# An antibody Fv against the thiamine biosynthesis protein ThiS

The target was ThiS from Eubacteriales, a small sulfur carrier in thiamine biosynthesis. Its site comprised a largely hydrophobic patch of strands, the neighbouring loops and the glycine-rich C-terminal tail.

Target sequence: MRATVNGVPVELPEVTPLLAFLAERKLDPAVIVIEYNGQILHRDRWPDTCISDGDTLEILSFVGGG

Starting Fv: VH: QVQLQESGPGLVKPSETLSLTCTVSGGSISRSRYYWGWIRQPPGKGLEWIGSIHYSGLALYNPSLKSRVTISVDTSKNQFSLKMNSMTAADTAVYYCARDHLIRPGDPSRPDSGAIDYWGQGTLVTVSS VL: QSALTQPPSVSGAPGQRVAISCTGSSANIGAGNHVHWYQQLPRTAPKLLIYGNSNRPSGVPDRFSGSQSGTSASLVITGLQPEDEADYFCQSDDDKDYYTVFGTGTKVTVL

The predicted pose of the binder on its target:
């Protein structure tokens, strides 16, 4: 399946829990905000959210330059 | 054009709480790529970042100030605010509000990541008995 | 608390070149984090001068240029003008503490 993360196509073998995706990419939840399909995804919704085919994510961070 | 304007008292007594508000005009505080910060400058000295907030409610603070600082956002008024407890004479400074850019990890096309492109005019806060 | 180190002052005659260093560490500039520069004219708020190490916002003359190498950055002003007399601050992010860090500031004097 294919999703778009920060404007880049990403191939995932299956529907992926959001928290598993963040952990695999070593993204620190404490300093990031996520826009899921055009809307801010509040942190209390992260445990119940999966990345599916056609989903679009914007992952934005307070730190991590360059 | 985005404009930022600080408001609040210019004089605070020692041990009291500073409360400042930044009003944003010409643009929305509810934009996911921006975060909104407070920075201070003691007279004749340099700039010190206090903290910043995203409209989602996520905030980060300068570790040396974190125990006494709270930043909040009010999207309905297009404002964000600073509270700083236990003020001392060392906290006398010009306080600025500012707009920062969030970082998009893994995207080298974003040279504006972490840049502060709009500053308020600043408000002098004096801590005096 | 941590700050990026800048010289306290530099000076030059009109038309000359001055350079301002900004020295950081492996936790900020050396981690690949961008460096931004601000000009602060007397009794005014800072203004963004250079972003992303070397980019000029609209309205900033090309006599201002920035660069980054290793754990340090540099701002160069060529063709120095009387109106360039100001304080200049660098800024980056610190990966260790999720911390926006400013340079100590440099006063440019035009002789």

All structures and binding effects here came from computation rather than measurement. Binder residues are marked HC or LC for the heavy or light chain, numbered sequentially along each, and unmarked residues are the target's. Each variant was built on and compared with the working design, the best up to that point.

## Around Phe62 and the HC CDR3 loop

When HC Y35M was introduced into the starting design, predicted binding improved. Like the tyrosine, this CDR1 methionine lay against target Phe62. Framework HC Trp49 now reached that ring too, while HC His54 lost Phe62 and Ile40, and HC Leu58 lost Arg43. The flexible side chain may have let the ring settle more comfortably. The edit was kept.

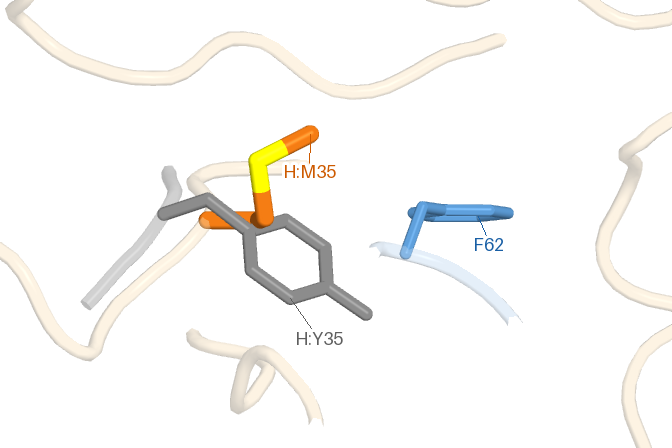
HC Y35M beside Phe62, with the old side chain gray, the new one orange and the target blue. The close-ups each come from a single predicted structure, whose polar contacts are dashed; the description keeps to bonds found in a majority of the models.

The binder was next altered by HC G106Y, and its modelled grip stayed about the same. The CDR3 glycine had no steady contact, whereas tyrosine reached Val5, Phe21 and Arg25, hydrogen-bonding to the last. The added contacts brought no evident benefit, and glycine stayed.

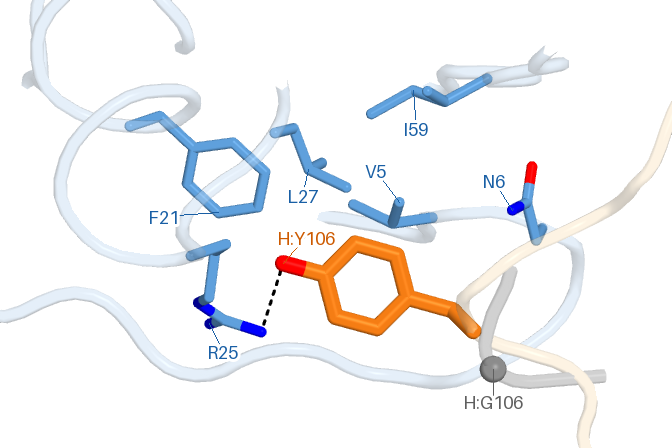
HC G106Y with target Val5, Phe21 and Arg25.

With HC R104E+P105M in place, predicted binding fell sharply. The arginine had formed a salt bridge with Glu58 and a hydrogen bond to the Asn6 backbone; glutamate lost both and put like charges together. Methionine traded the proline's contacts with Leu27 and Ser61 for Ile59. Repulsion was a plausible cause, though losing the proline's rigidity could also have mattered.

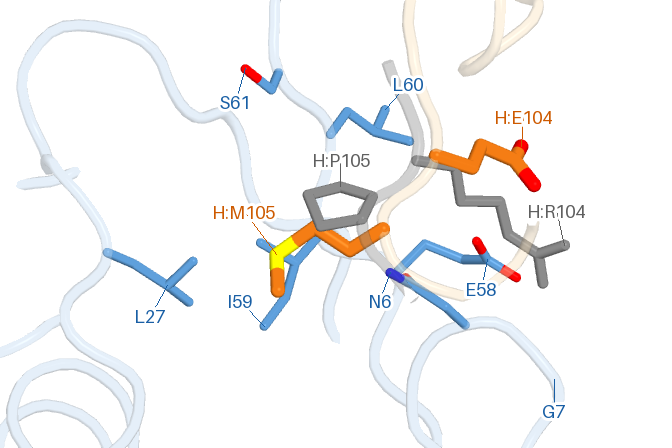
HC R104E+P105M with target Asn6, Leu27, Glu58, Ile59 and Ser61.

## HC CDR2 and the hydrophobic patch

The predicted effect of HC Y55N+L60D was much weaker binding. In CDR2, the tyrosine had covered Ile40, and the leucine Val31 and Phe62. The variant could not be placed reliably, so its contacts were unknown, but an amide and a carboxylate would be poor partners for such nonpolar surfaces.

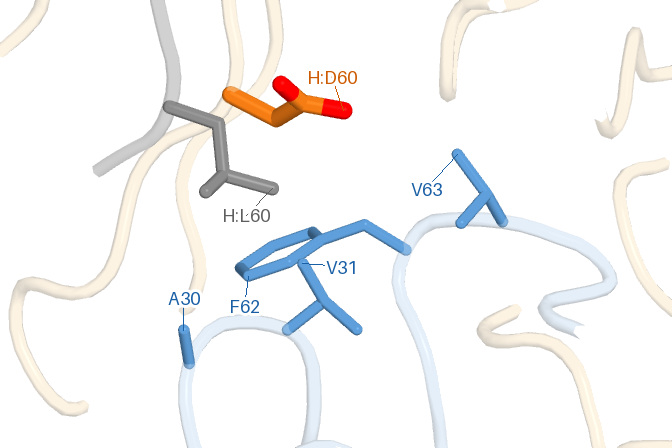
HC L60D with target Val31 and Phe62.

Following HC L60F+L102F and LC Y98F, the modelled complex showed severely impaired binding, again without a dependable geometry. HC Leu102 had fitted against target Leu60, Ser61 and Phe62, and LC Tyr98 had hydrogen-bonded to Asp28. Hydrophobicity alone seemed insufficient: the larger rings may have crowded Phe62, while the light-chain edit removed a bonding hydroxyl.

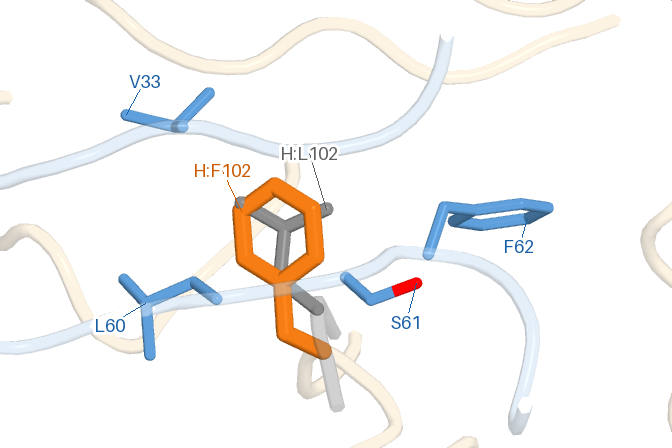
HC L102F with target Val33, Leu60, Ser61 and Phe62.

When HC Y55V+L58N+I103A went into the working design, computed binding declined. Valine only grazed Ile40, and asparagine exchanged the leucine's contacts with Val31 and Val33 for Phe62 and a hydrogen bond to Arg43. Alanine gave up Val63 and Gly64 but kept the backbone hydrogen bond with Ser61. Thinner hydrophobic cover probably outweighed the new bond.

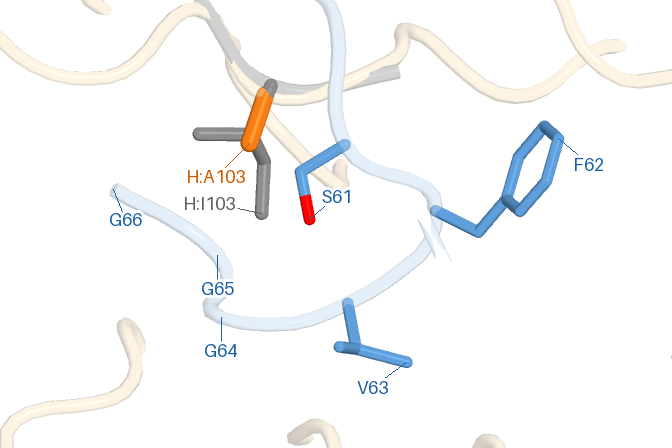
HC I103A with target Ser61, Val63 and Gly64.

The binder was then given HC D100F, which left its predicted hold much as it was. Aspartate and phenylalanine alike only brushed Phe62, suggesting that this CDR3 position lay too far away to matter much. The edit was not retained.

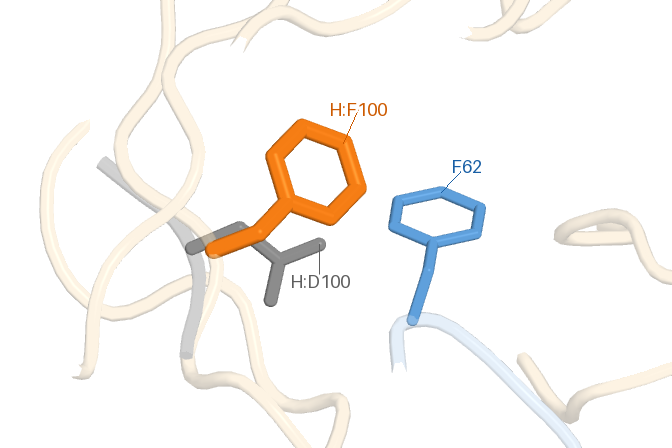
HC D100F with target Phe62.

With HC L102F+I103K and LC Y98V in place, expected binding fell steeply, and no trustworthy arrangement emerged. The edits added bulk beside Phe62, put a charge where isoleucine had met Val63, and removed the hydroxyl that bonded to Asp28. Any of these could have contributed.

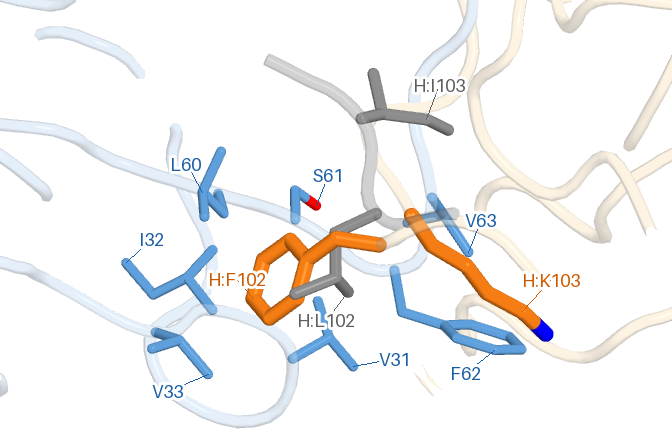
HC L102F+I103K laid onto the earlier design's pose, with target Leu60, Ser61, Phe62 and Val63.

The predicted effect of HC L60G+L102G was far weaker binding. Both leucines had pressed against Phe62, whereas the glycines scarcely reached the target. The binder shifted, HC Trp49 left Phe62, and HC Arg104 lost its bond to Asn6. The leucines seemed to help position the whole interface.

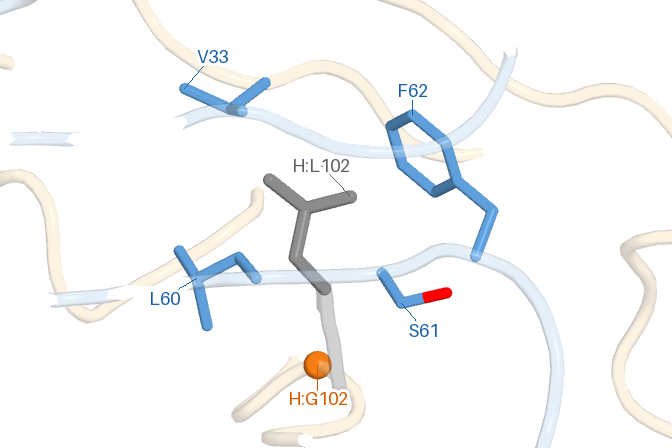
HC L102G with target Leu60, Ser61 and Phe62.

## The C-terminal tail and the adjoining patch

Following LC H34Y, the complex showed essentially unchanged computed binding. Either ring at this CDR1 position rested on the terminal Gly66, which offered no side chain to grip. Histidine stayed.

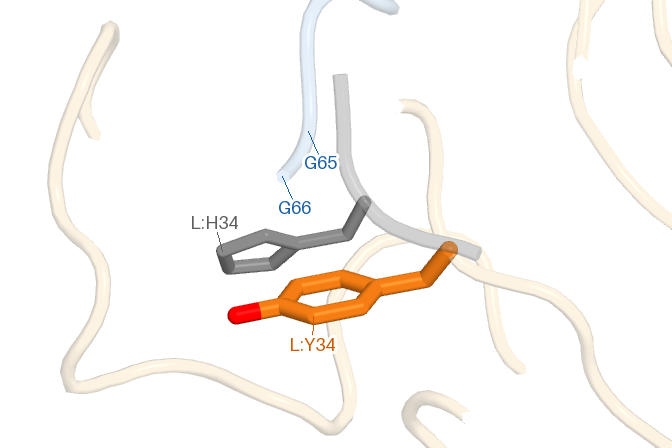
LC H34Y with target Gly65 and Gly66.

When HC H54Y and LC G32Y were introduced, predicted binding declined drastically. The histidine had contacted Val33, and the glycine had skimmed Gly65 and Gly66. Either tyrosine might have lacked room, but there was no reliable model of the complex to show it.

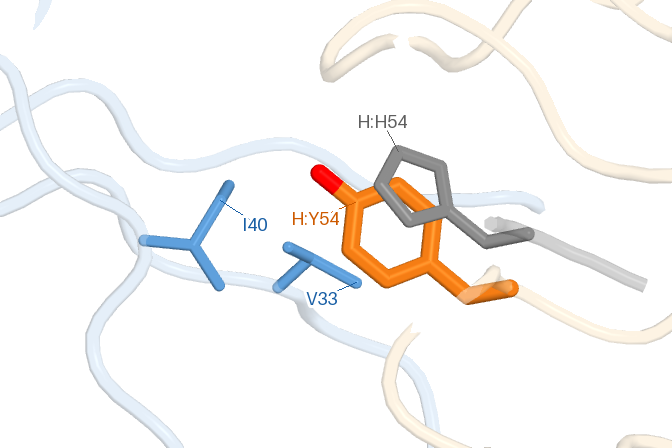
HC H54Y with target Val33 and Ile40.

The binder was altered by HC I103Y and LC Y98M, and its modelled grip loosened. The new tyrosine preserved the backbone bond with Ser61 but lost Val63. Methionine kept Val31 while giving up Asp28 and Val63. A new hydrogen bond from HC Tyr55 to Glu35 apparently did not repay those losses.

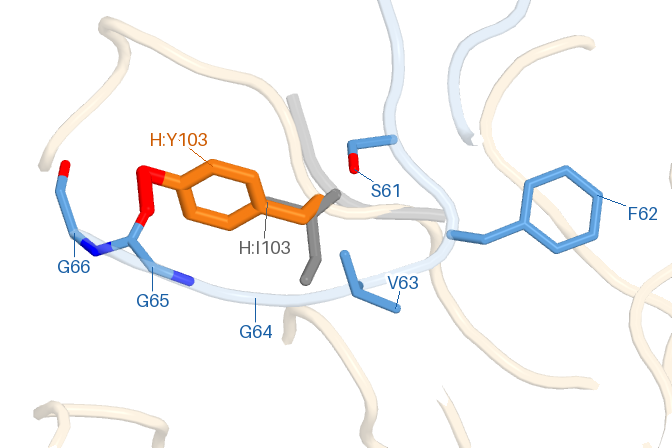
HC I103Y with target Ser61, Val63 and Gly64.

With HC L60N and LC G32S in place, computed binding fell. Serine gained a backbone hydrogen bond with Gly66, but asparagine held only Phe62, and both it and HC Leu58 were now clear of Val31. Covering that valine was probably worth more than securing the tail's tip.

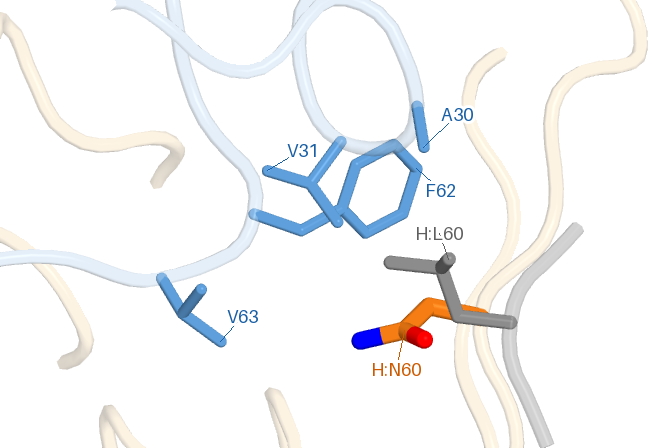
HC L60N with target Val31 and Phe62.

## LC CDR3 and Asp28

The predicted effect of LC D93Q+Y98K was stronger binding. Lysine replaced the tyrosine's hydrogen bond to Asp28 with a salt bridge and still lay along Val31. Where aspartate had touched Val63, glutamine hydrogen-bonded to the Phe62 backbone, and LC Asp95 picked up a Val63 contact. Either new polar interaction could explain the gain, and both edits joined HC Y35M in the working design.

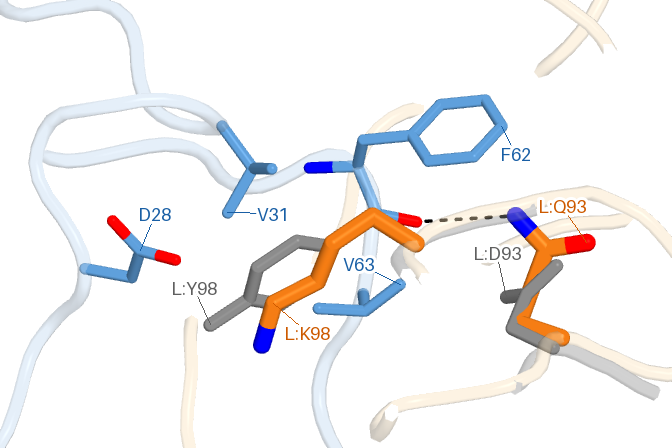
LC D93Q+Y98K with target Asp28, Val31, Phe62 and Val63.

## Val33, Ile40 and the tail

Following HC S52D+S56G+L102F, the complex showed impaired predicted binding. Aspartate met the nonpolar Phe62 more closely than serine had, and glycine nearly lost Ile40. Phenylalanine kept the leucine's partners and added Val33. A partly buried charge, lost packing or crowding could each have been responsible.

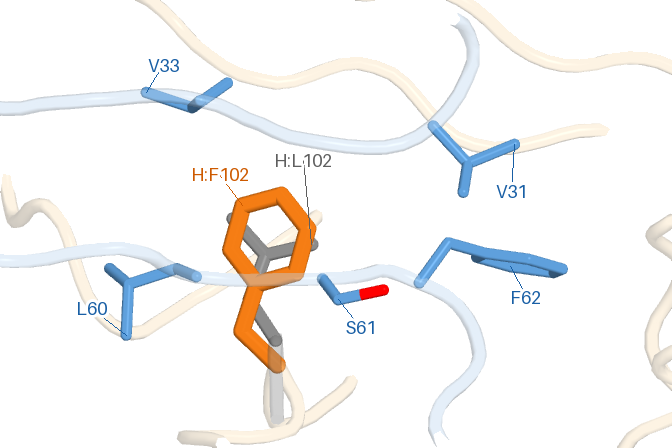
HC L102F with target Val33, Leu60, Ser61 and Phe62.

When HC S56V+I103A and LC A31T were introduced, modelled binding improved. Valine kept Ile40 and added Val33, a natural match for two aliphatic side chains. Alanine again preserved the backbone bond with Ser61, while LC Lys98 took up the vacated Val63. Threonine lost its predecessor's faint touch on Gly65. Since HC I103A had also appeared in a losing variant, valine was the more plausible source of the gain, though it was not tested alone. All three edits were carried forward.

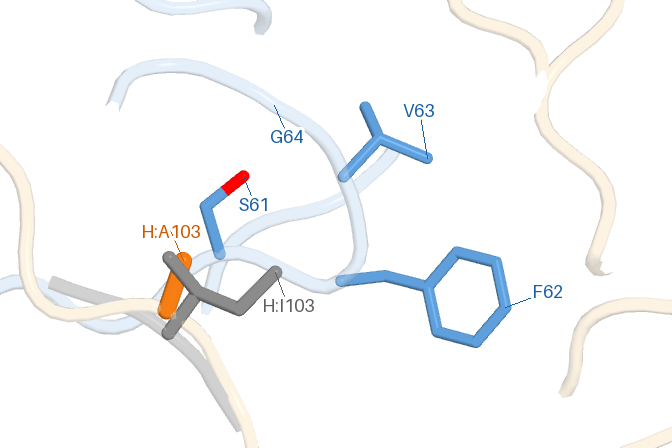
HC I103A with target Ser61, Phe62, Val63 and Gly64.

The binder was altered by HC V56D and LC N33D+Q93D, and its predicted hold slackened. HC Asp56 still met Val33 and Ile40, now setting a charge against them. LC Asp33 turned a glancing contact into a hydrogen bond to the Gly65 backbone, and LC Asp93 bonded to the backbone of Gly64 instead of Phe62. The cost of stripping water from the carboxylates may have exceeded the value of those bonds, and the edits were dropped.

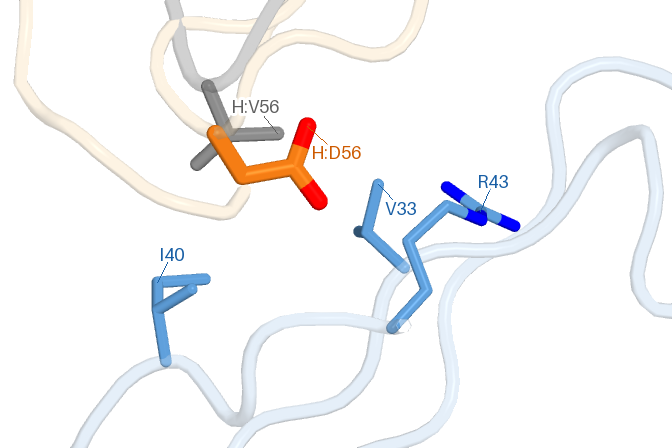
HC V56D with target Val33, Ile40 and Arg43.

## The whole interface

The best design overall carried HC Y35M+S56V+I103A and LC A31T+D93Q+Y98K. It was predicted to bind far better than the starting Fv, with a confidently modelled interface.

Final Fv: VH: QVQLQESGPGLVKPSETLSLTCTVSGGSISRSRYMWGWIRQPPGKGLEWIGSIHYVGLALYNPSLKSRVTISVDTSKNQFSLKMNSMTAADTAVYYCARDHLARPGDPSRPDSGAIDYWGQGTLVTVSS VL: QSALTQPPSVSGAPGQRVAISCTGSSANIGTGNHVHWYQQLPRTAPKLLIYGNSNRPSGVPDRFSGSQSGTSASLVITGLQPEDEADYFCQSQDDKDKYTVFGTGTKVTVL

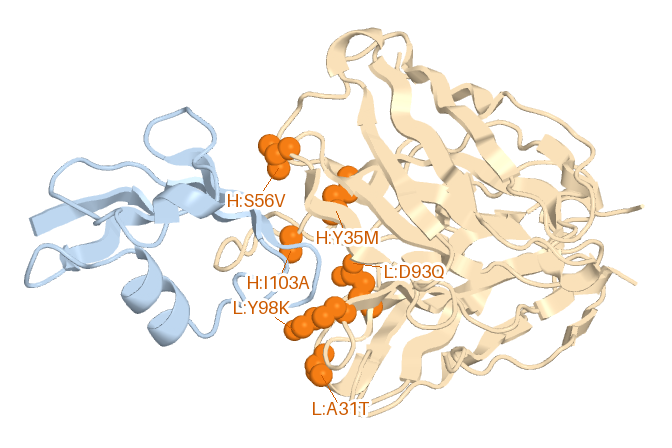
The final complex, with the target pale blue, the binder pale orange and the side chains that differ from the start as orange spheres.

The predictions favored a close hydrophobic fit around target Phe62, supplied by HC Met35, HC Trp49, HC Leu60 and HC Leu102. Every variant replacing either leucine fared worse, although each carried other edits too. Alongside, HC His54, HC Tyr55, HC Val56 and HC Leu58 covered Val31, Val33 and Ile40.

Around that core, the models favored complementary charges, HC Arg104 against Glu58 and LC Lys98 against Asp28, with hydrogen bonds from HC Ser32 to Glu35 and from LC Gln93 to the Phe62 backbone. HC position 103 bonded to Ser61 through its backbone, so alanine could suffice there. The predictions argued against acidic residues on the hydrophobic patch or near Glu58, and against enlarging or stripping the core leucines. Extra contacts at the rim or the tail's tip brought no clear predicted benefit.